# Redesigning a minibinder against a DUF2218 domain-containing protein

The target is a DUF2218 domain-containing protein from Corynebacterium, and the sequence used may be one domain of a longer protein. The binder is a minibinder of 91 residues. Every structure and every outcome here is computed, not measured: a structure prediction model scores the interface of each design, and each effect comes from comparing those scores. Whether any of these designs binds in reality is unknown.

Target sequence: MLYSHALVLTQRPARYGKQMAAHFAHKLETSWDGEMGTLLFVGRGKDCDDPRFAYEGTAVVTMTCVEQGLDIVIDAPEELLSRFEGVVVRHLVRFGASEDLAVTFEQKQRAE

Starting binder sequence: MSVEEIRRAMRRMLRRDLRRLADFLRRLNARGRAEELEGYLRMIVDEFGDDRLTDFANFLFDEEERERNPRRRREIEALIEVTNRFIRAPQ

The two are predicted to dock like this:
Amino acid sequence: MLYSHALVLTQRPARYGKQMAAHFAHKLETSWDGEMGTLLFVGRGKDCDDPRFAYEGTAVVTMTCVEQGLDIVIDAPEELLSRFEGVVVRHLVRFGASEDLAVTFEQKQRAE
Amino acid sequence: MSVEEIRRAMRRMLRRDLRRLADFLRRLNARGRAEELEGYLRMIVDEFGDDRLTDFANFLFDEEERERNPRRRREIEALIEVTNRFIRAPQ
Repeated sequence: MLYSHALVLTQRPARYGKQMAAHFAHKLETSWDGEMGTLLFVGRGKDCDDPRFAYEGTAVVTMTCVEQGLDIVIDAPEELLSRFEGVVVRHLVRFGASEDLAVTFEQKQRAE
Repeated sequence: MSVEEIRRAMRRMLRRDLRRLADFLRRLNARGRAEELEGYLRMIVDEFGDDRLTDFANFLFDEEERERNPRRRREIEALIEVTNRFIRAPQ
């Protein structure tokens, strides 16, 4: 089963994890405990009037502070992985523009 | 702070202007002036868009990080929470 992974190199991983959770808190179920957290994206169906929710299925973004920066895992239906990679990249690059934050995802196969 | 001063701050995005705006909105929120605060945030998002309000929220995170006074830090965090409610298209 495919999932998406990125390691965002930064000296401020907790700042960006907190900021991601806060940014989405009013629209999604979110969590952040200072070292790790999640964003829960729940689709409302392809016929939904709001394009931000016009998909089927659920994506979970998990963010964890590690020594080198912010570790990010996206668990979602395979067809949605690129969509949520885009959501994460767009927001973190914008939030971290002052330090030229780079976010690069790799799709990996999960062992069963 | 006048509406024209707020518009100027949002057009120019200079740190000193944004700090004045942040202090103004922080005080409104701390005093329970929710309707006025929401009116200004709605004006900002309507006139300048979600992206510009997102940039302001990013500035508020920087201000929270540098603030040493615990009470003022909590007030900045509260302002961030309210500000993020008005960012309607986070994607």

The site on the target is rich in positive charge. Its helices contribute R15, K18, Q19, A22, H23, F24, V87, R90, H91, R94 and F95, a strand contributes F41, and loops contribute R12, H26, K27, L28, R52 and F53. Two features stand out: a basic surface around R12, R15, K18 and R94, and a greasier patch around F24, L28, F41, F53 and V87.

The starting binder meets this site with its fourth and fifth helices and its C-terminal tail. On helix 4, D51 and D55 form salt bridges with the target's R94, D62 and E65 with R12 and R15, and E64 with K18, a residue that E77 on helix 5 also pairs with. Between these acids, N58 hydrogen-bonds to the target and F61 lies over R15, K18 and Q19. On helix 5, R85 rests on H26. In the tail, P90 and Q91 cover part of the surface around R52. Each design below changes one binder residue in the parent, meaning the best design so far.

1. F61L is the first replacement, on helix 4, and its binding to the target is predicted to be far weaker than the parent's, so the parent stays. In the parent, F61 lies against the target's R15, K18 and Q19. With L61 the model does not settle on a trustworthy placement, so the new contacts cannot be read. A likely reason is the loss of the aromatic ring, whose flat face suits the long side chains of arginine and lysine.

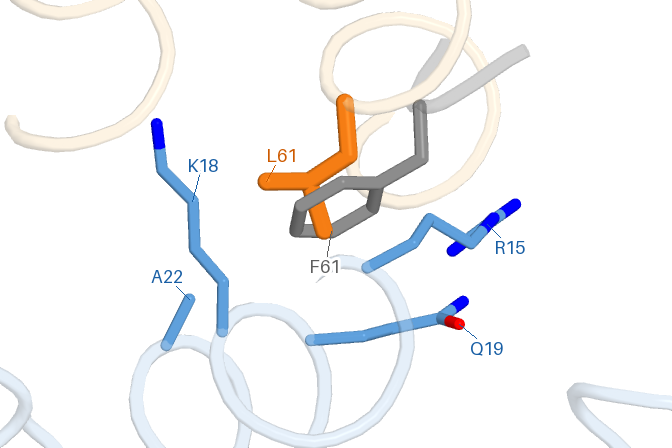
F61L on the binder, with the old side chain in gray, the new one in orange and the target's R15, K18, Q19 and A22 in blue. In every panel, a dashed line is a polar contact in that particular model; the text counts only contacts that most of the models share.

2. E64Y, also on helix 4, seems to diminish affinity in the prediction, and the parent is kept. E64 forms a salt bridge with the target's K18. Y64 still touches K18, but only by packing against it, and nearby N58 loses its hydrogen bond to the target's R15. The probable cause is charge: a neutral tyrosine cannot replace the attraction between glutamate and lysine.

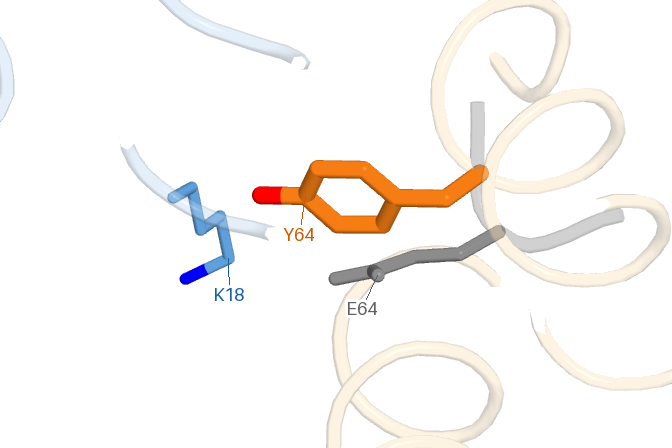
E64Y on the binder, shown beside the target's K18.

3. R85T, near the end of helix 5, leaves the binder a weaker one by prediction, and the parent carries on. R85 packs against the target's H26, and T85 does too. Elsewhere, P90 gains contact with the target's H91, while N58 loses its hydrogen bond to R15. Threonine is much shorter than arginine and uncharged, so it may offer H26 less cover, though the contacts show little difference at the position itself.

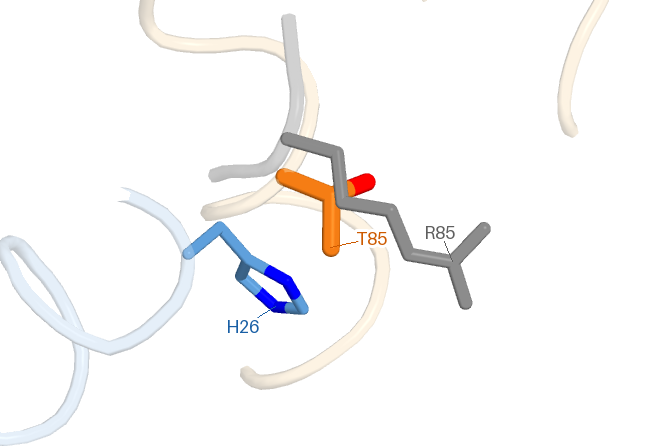
R85T on the binder, shown beside the target's H26.

4. The P90S form of the binder, changed in the C-terminal tail, is predicted to grip the target less tightly, so the parent is unchanged. P90 touches the target's H23, F24, K27 and R52, whereas S90 keeps only R52. On helix 4, the side chain of N58 trades its hydrogen bonds to R15 and to the backbone of F95 for one to the backbone of R94, and F61 loses its contact with R15. The loss of cover over H23, F24 and K27 probably accounts for part of the drop.

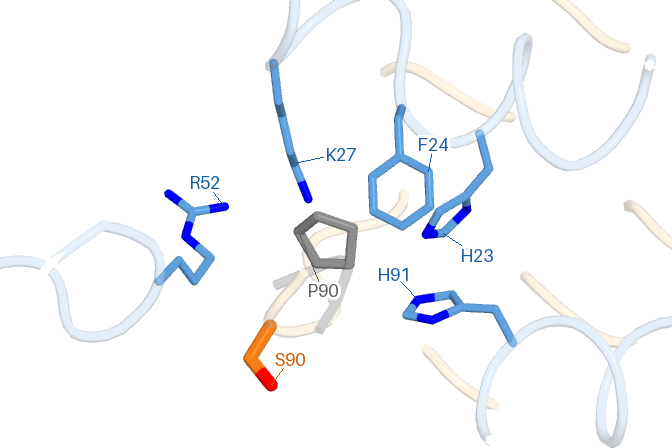
P90S on the binder, with the target's H23, F24, K27, R52 and H91.

5. N58Q sits in the middle of helix 4, and its predicted binding is far weaker than the parent's, which stays in place. N58 hydrogen-bonds to the target's R15 and Q19 and to the backbone of F95, and it also packs on F95. For Q58 the model gives no dependable arrangement. Glutamine carries the same amide group on a longer chain, so the extra length, not a change of polarity, is the likelier problem.

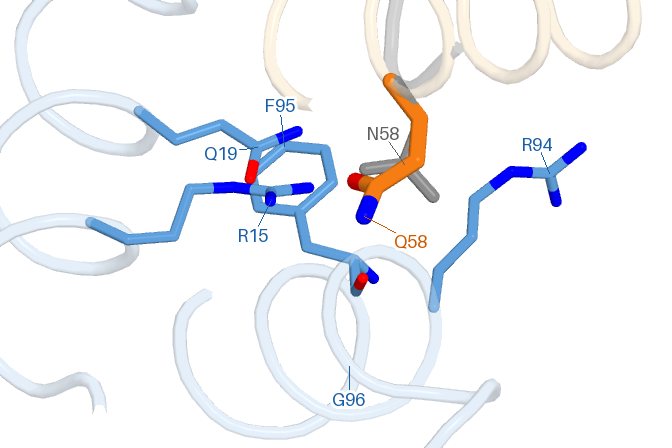
N58Q laid onto the earlier design's pose, with the target's R15, Q19, R94, F95 and G96.

6. P90V returns to the tail, and the replacement seems to diminish affinity, again as a prediction; the parent is retained. The contacts of P90 with the target's H23, F24 and K27 disappear, and V90 only grazes R52. A89 gains a backbone hydrogen bond to R52, while N58 and F61 shift on helix 4 just as they do with P90S. Valine is greasy where serine is polar, so polarity alone does not explain why this position suffers; lost cover fits both.

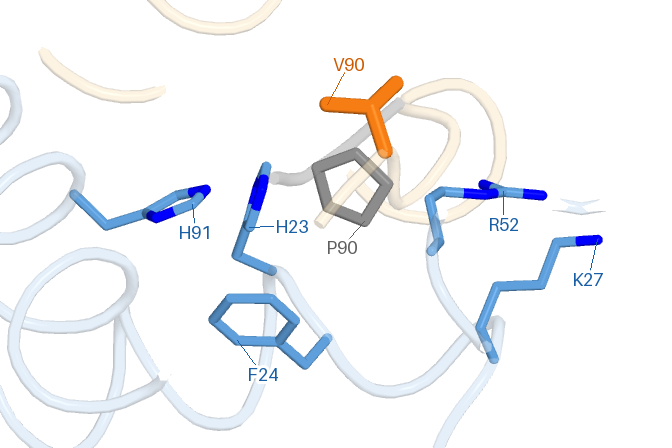
P90V on the binder, with the target's H23, F24, K27, R52 and H91.

7. D62I, toward the end of helix 4, leaves a weaker binder according to the model, and the parent holds. D62 forms salt bridges with the target's R12 and R15. I62 has no placement that can be trusted, so its own contacts remain unknown. The chemistry still suggests a reason: isoleucine has no charge to offer two arginines.

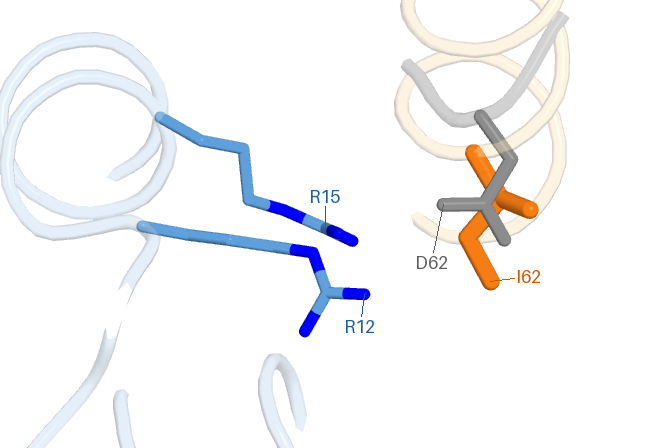
D62I on the binder, shown beside the target's R12 and R15.

8. The R85E form is predicted to grip the target far less tightly, and the parent remains. This replacement turns a positive side chain at the end of helix 5 into a negative one. R85 packs on the target's H26, but the pose of E85 is too uncertain to interpret. One contact with a histidine does not explain so large a loss, so the cause stays open.

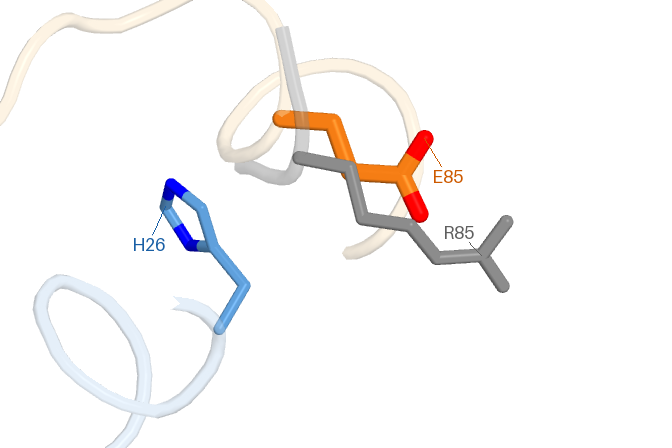
R85E on the binder, shown beside the target's H26.

9. F61H puts histidine on helix 4 where phenylalanine was, and its predicted binding is stronger than the parent's, so it becomes the new parent. The listed contacts do not explain the gain: F61 touches the target's R15, K18 and Q19, while H61 touches only Q19. One plausible reading is that histidine keeps an aromatic ring, which leucine lacks, and adds polarity that suits these polar and charged neighbors.

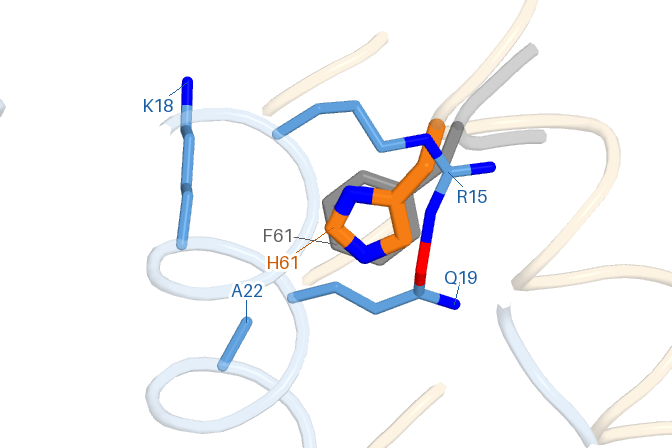
F61H on the binder, with the target's R15, K18, Q19 and A22.

10. R85A, made in the parent that carries H61, seems to diminish affinity strongly by prediction, and that parent is kept. Here R85 makes only light contact with the target's H26, and A85 has no reliable pose. Alanine removes nearly all of the side chain, which may leave H26 uncovered, but so slight a contact hardly accounts for the size of the effect.

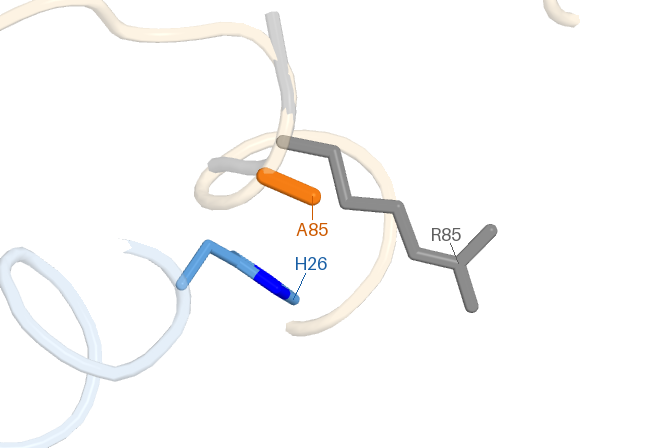
R85A laid onto the earlier design's pose, shown beside the target's H26.

11. N58S leaves the binder a far stronger one in the prediction, and it becomes the parent. N58 hydrogen-bonds through its side chain to the target's R15 and Q19 and to the backbone of F95, and it packs on F95. S58 keeps the side-chain bond to Q19 and the backbone bond to R15, but loses the rest. Around it, T54 now packs on F95 and H61 on R15 and K18, while E65 no longer packs on R15. The smaller serine may give these neighbors room to sit closer.

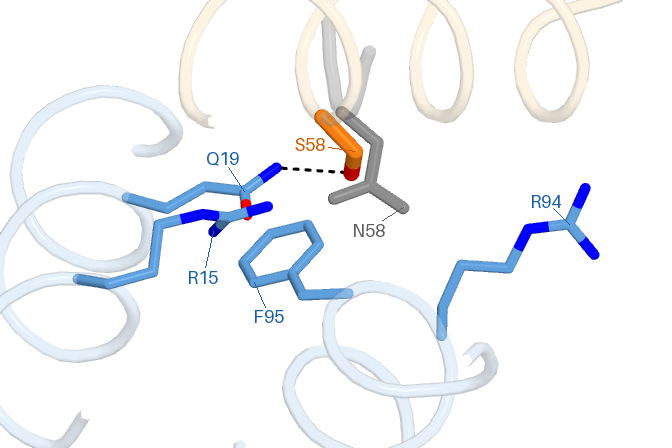
N58S on the binder, with the target's R15, Q19, R94 and F95.

12. The Q91W form, changed at the last residue of the tail, is predicted to grip the target more tightly, and it is carried forward as the parent. Q91 packs on the target's F41 and R52 and hydrogen-bonds to the backbone of R52. W91 keeps all of that and adds F24, K27, L28, F53 and V87, though the tail's backbone bond to R90 is gone. E81 also gains a hydrogen bond to H26, and I87 a backbone bond to K27. A large aromatic side chain probably suits this greasy patch better than a polar amide.

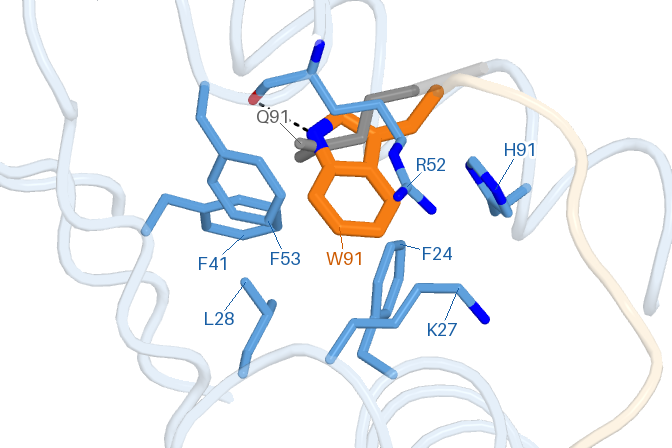
Q91W on the binder, with the target's F24, K27, L28, F41, R52, F53 and H91.

13. R88W lies in the tail, three residues before W91, and its predicted binding is on par with the parent's, which stays. R88 makes only faint contact with the target's R52, while W88 packs on it properly. At the same time, I87 loses its contact with H23. The gain and the loss may roughly cancel.

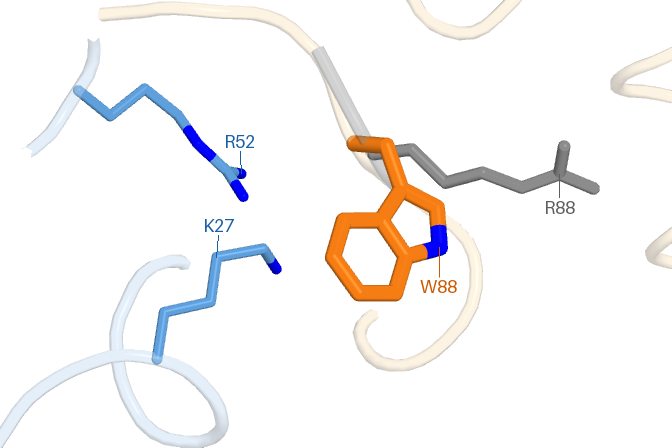
R88W on the binder, shown beside the target's K27 and R52.

14. W91Y seems to leave affinity about intact, by prediction, and the parent is not replaced. Y91 still packs on the target's F24, L28, F41, R52, F53 and V87. It gives up contact with K27 and the hydrogen bond to the backbone of R52, and I87 loses its backbone bond to K27. Tyrosine is also a large aromatic residue, which probably explains why so much of the contact survives.

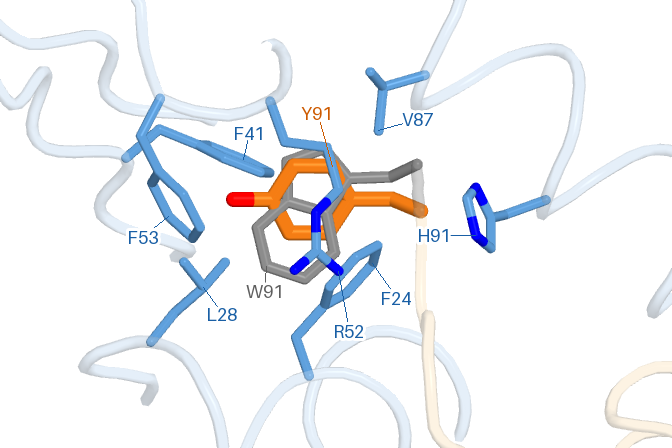
W91Y on the binder, with the target's F24, L28, F41, R52, F53, V87 and H91.

15. S58I leaves the binder about equally good in the model's estimate, so the parent continues. The backbone bond to the target's R15 remains, but the side-chain hydrogen bond to Q19 is lost. In exchange, I58 packs on R94 and F95. T54 moves its contact from F95 to R94, D51 stops packing on R94, and I87 loses H23. Greasy contact seems to make up for the missing hydrogen bond.

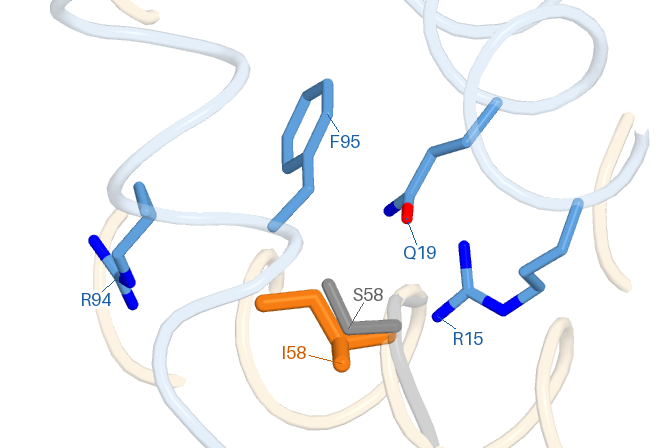
S58I on the binder, with the target's R15, Q19, R94 and F95.

16. The D51A form, changed at the start of the helix 4 interface, is predicted to grip the target about as tightly as the parent, which is kept. D51 packs on the target's R94 and forms a salt bridge with it, while A51 scarcely reaches it. D55 also pairs with R94, which may be why losing one acid costs so little.

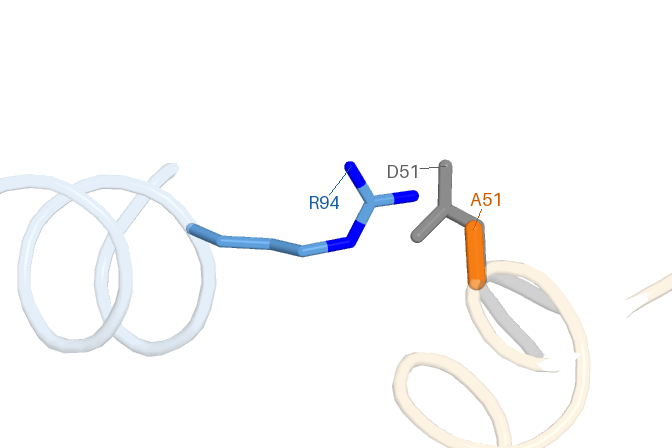
D51A on the binder, shown beside the target's R94.

The best design overall is therefore the starting binder with F61H + N58S + Q91W, and its predicted binding is far stronger than that of the start.

Final binder sequence: MSVEEIRRAMRRMLRRDLRRLADFLRRLNARGRAEELEGYLRMIVDEFGDDRLTDFASFLHDEEERERNPRRRREIEALIEVTNRFIRAPW

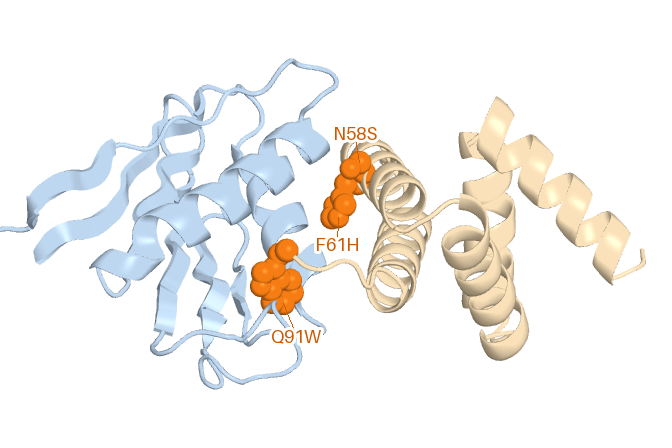
The whole final complex, with the target in pale blue, the binder in pale orange and the side chains that differ from the start as orange spheres.

What this target appears to want, on these predictions, is a binder that answers its positive charge with acids and covers its greasy patch with an aromatic side chain. On helix 4, the predictions favor keeping an acid at positions 62 and 64, facing R12, R15 and K18, since a neutral replacement at either one weakens the modelled binding. D51 looks dispensable while D55 still faces R94. D55, E65 and E77 also form salt bridges, but they were never varied.

Position 61 favors an aromatic ring, with histidine ahead of phenylalanine and leucine far behind. Position 58 favors serine over asparagine, tolerates isoleucine, and is best not given the longer glutamine. At position 91, tryptophan is expected to beat glutamine, and tyrosine does about as well as tryptophan.

Proline at 90 is best left alone, since serine and valine both lose cover there. Arginine at 85 also merits keeping: threonine, glutamate and alanine all weaken the predicted binding, even though its contact with H26 does not fully say why. Position 88 appears tolerant, at least of tryptophan.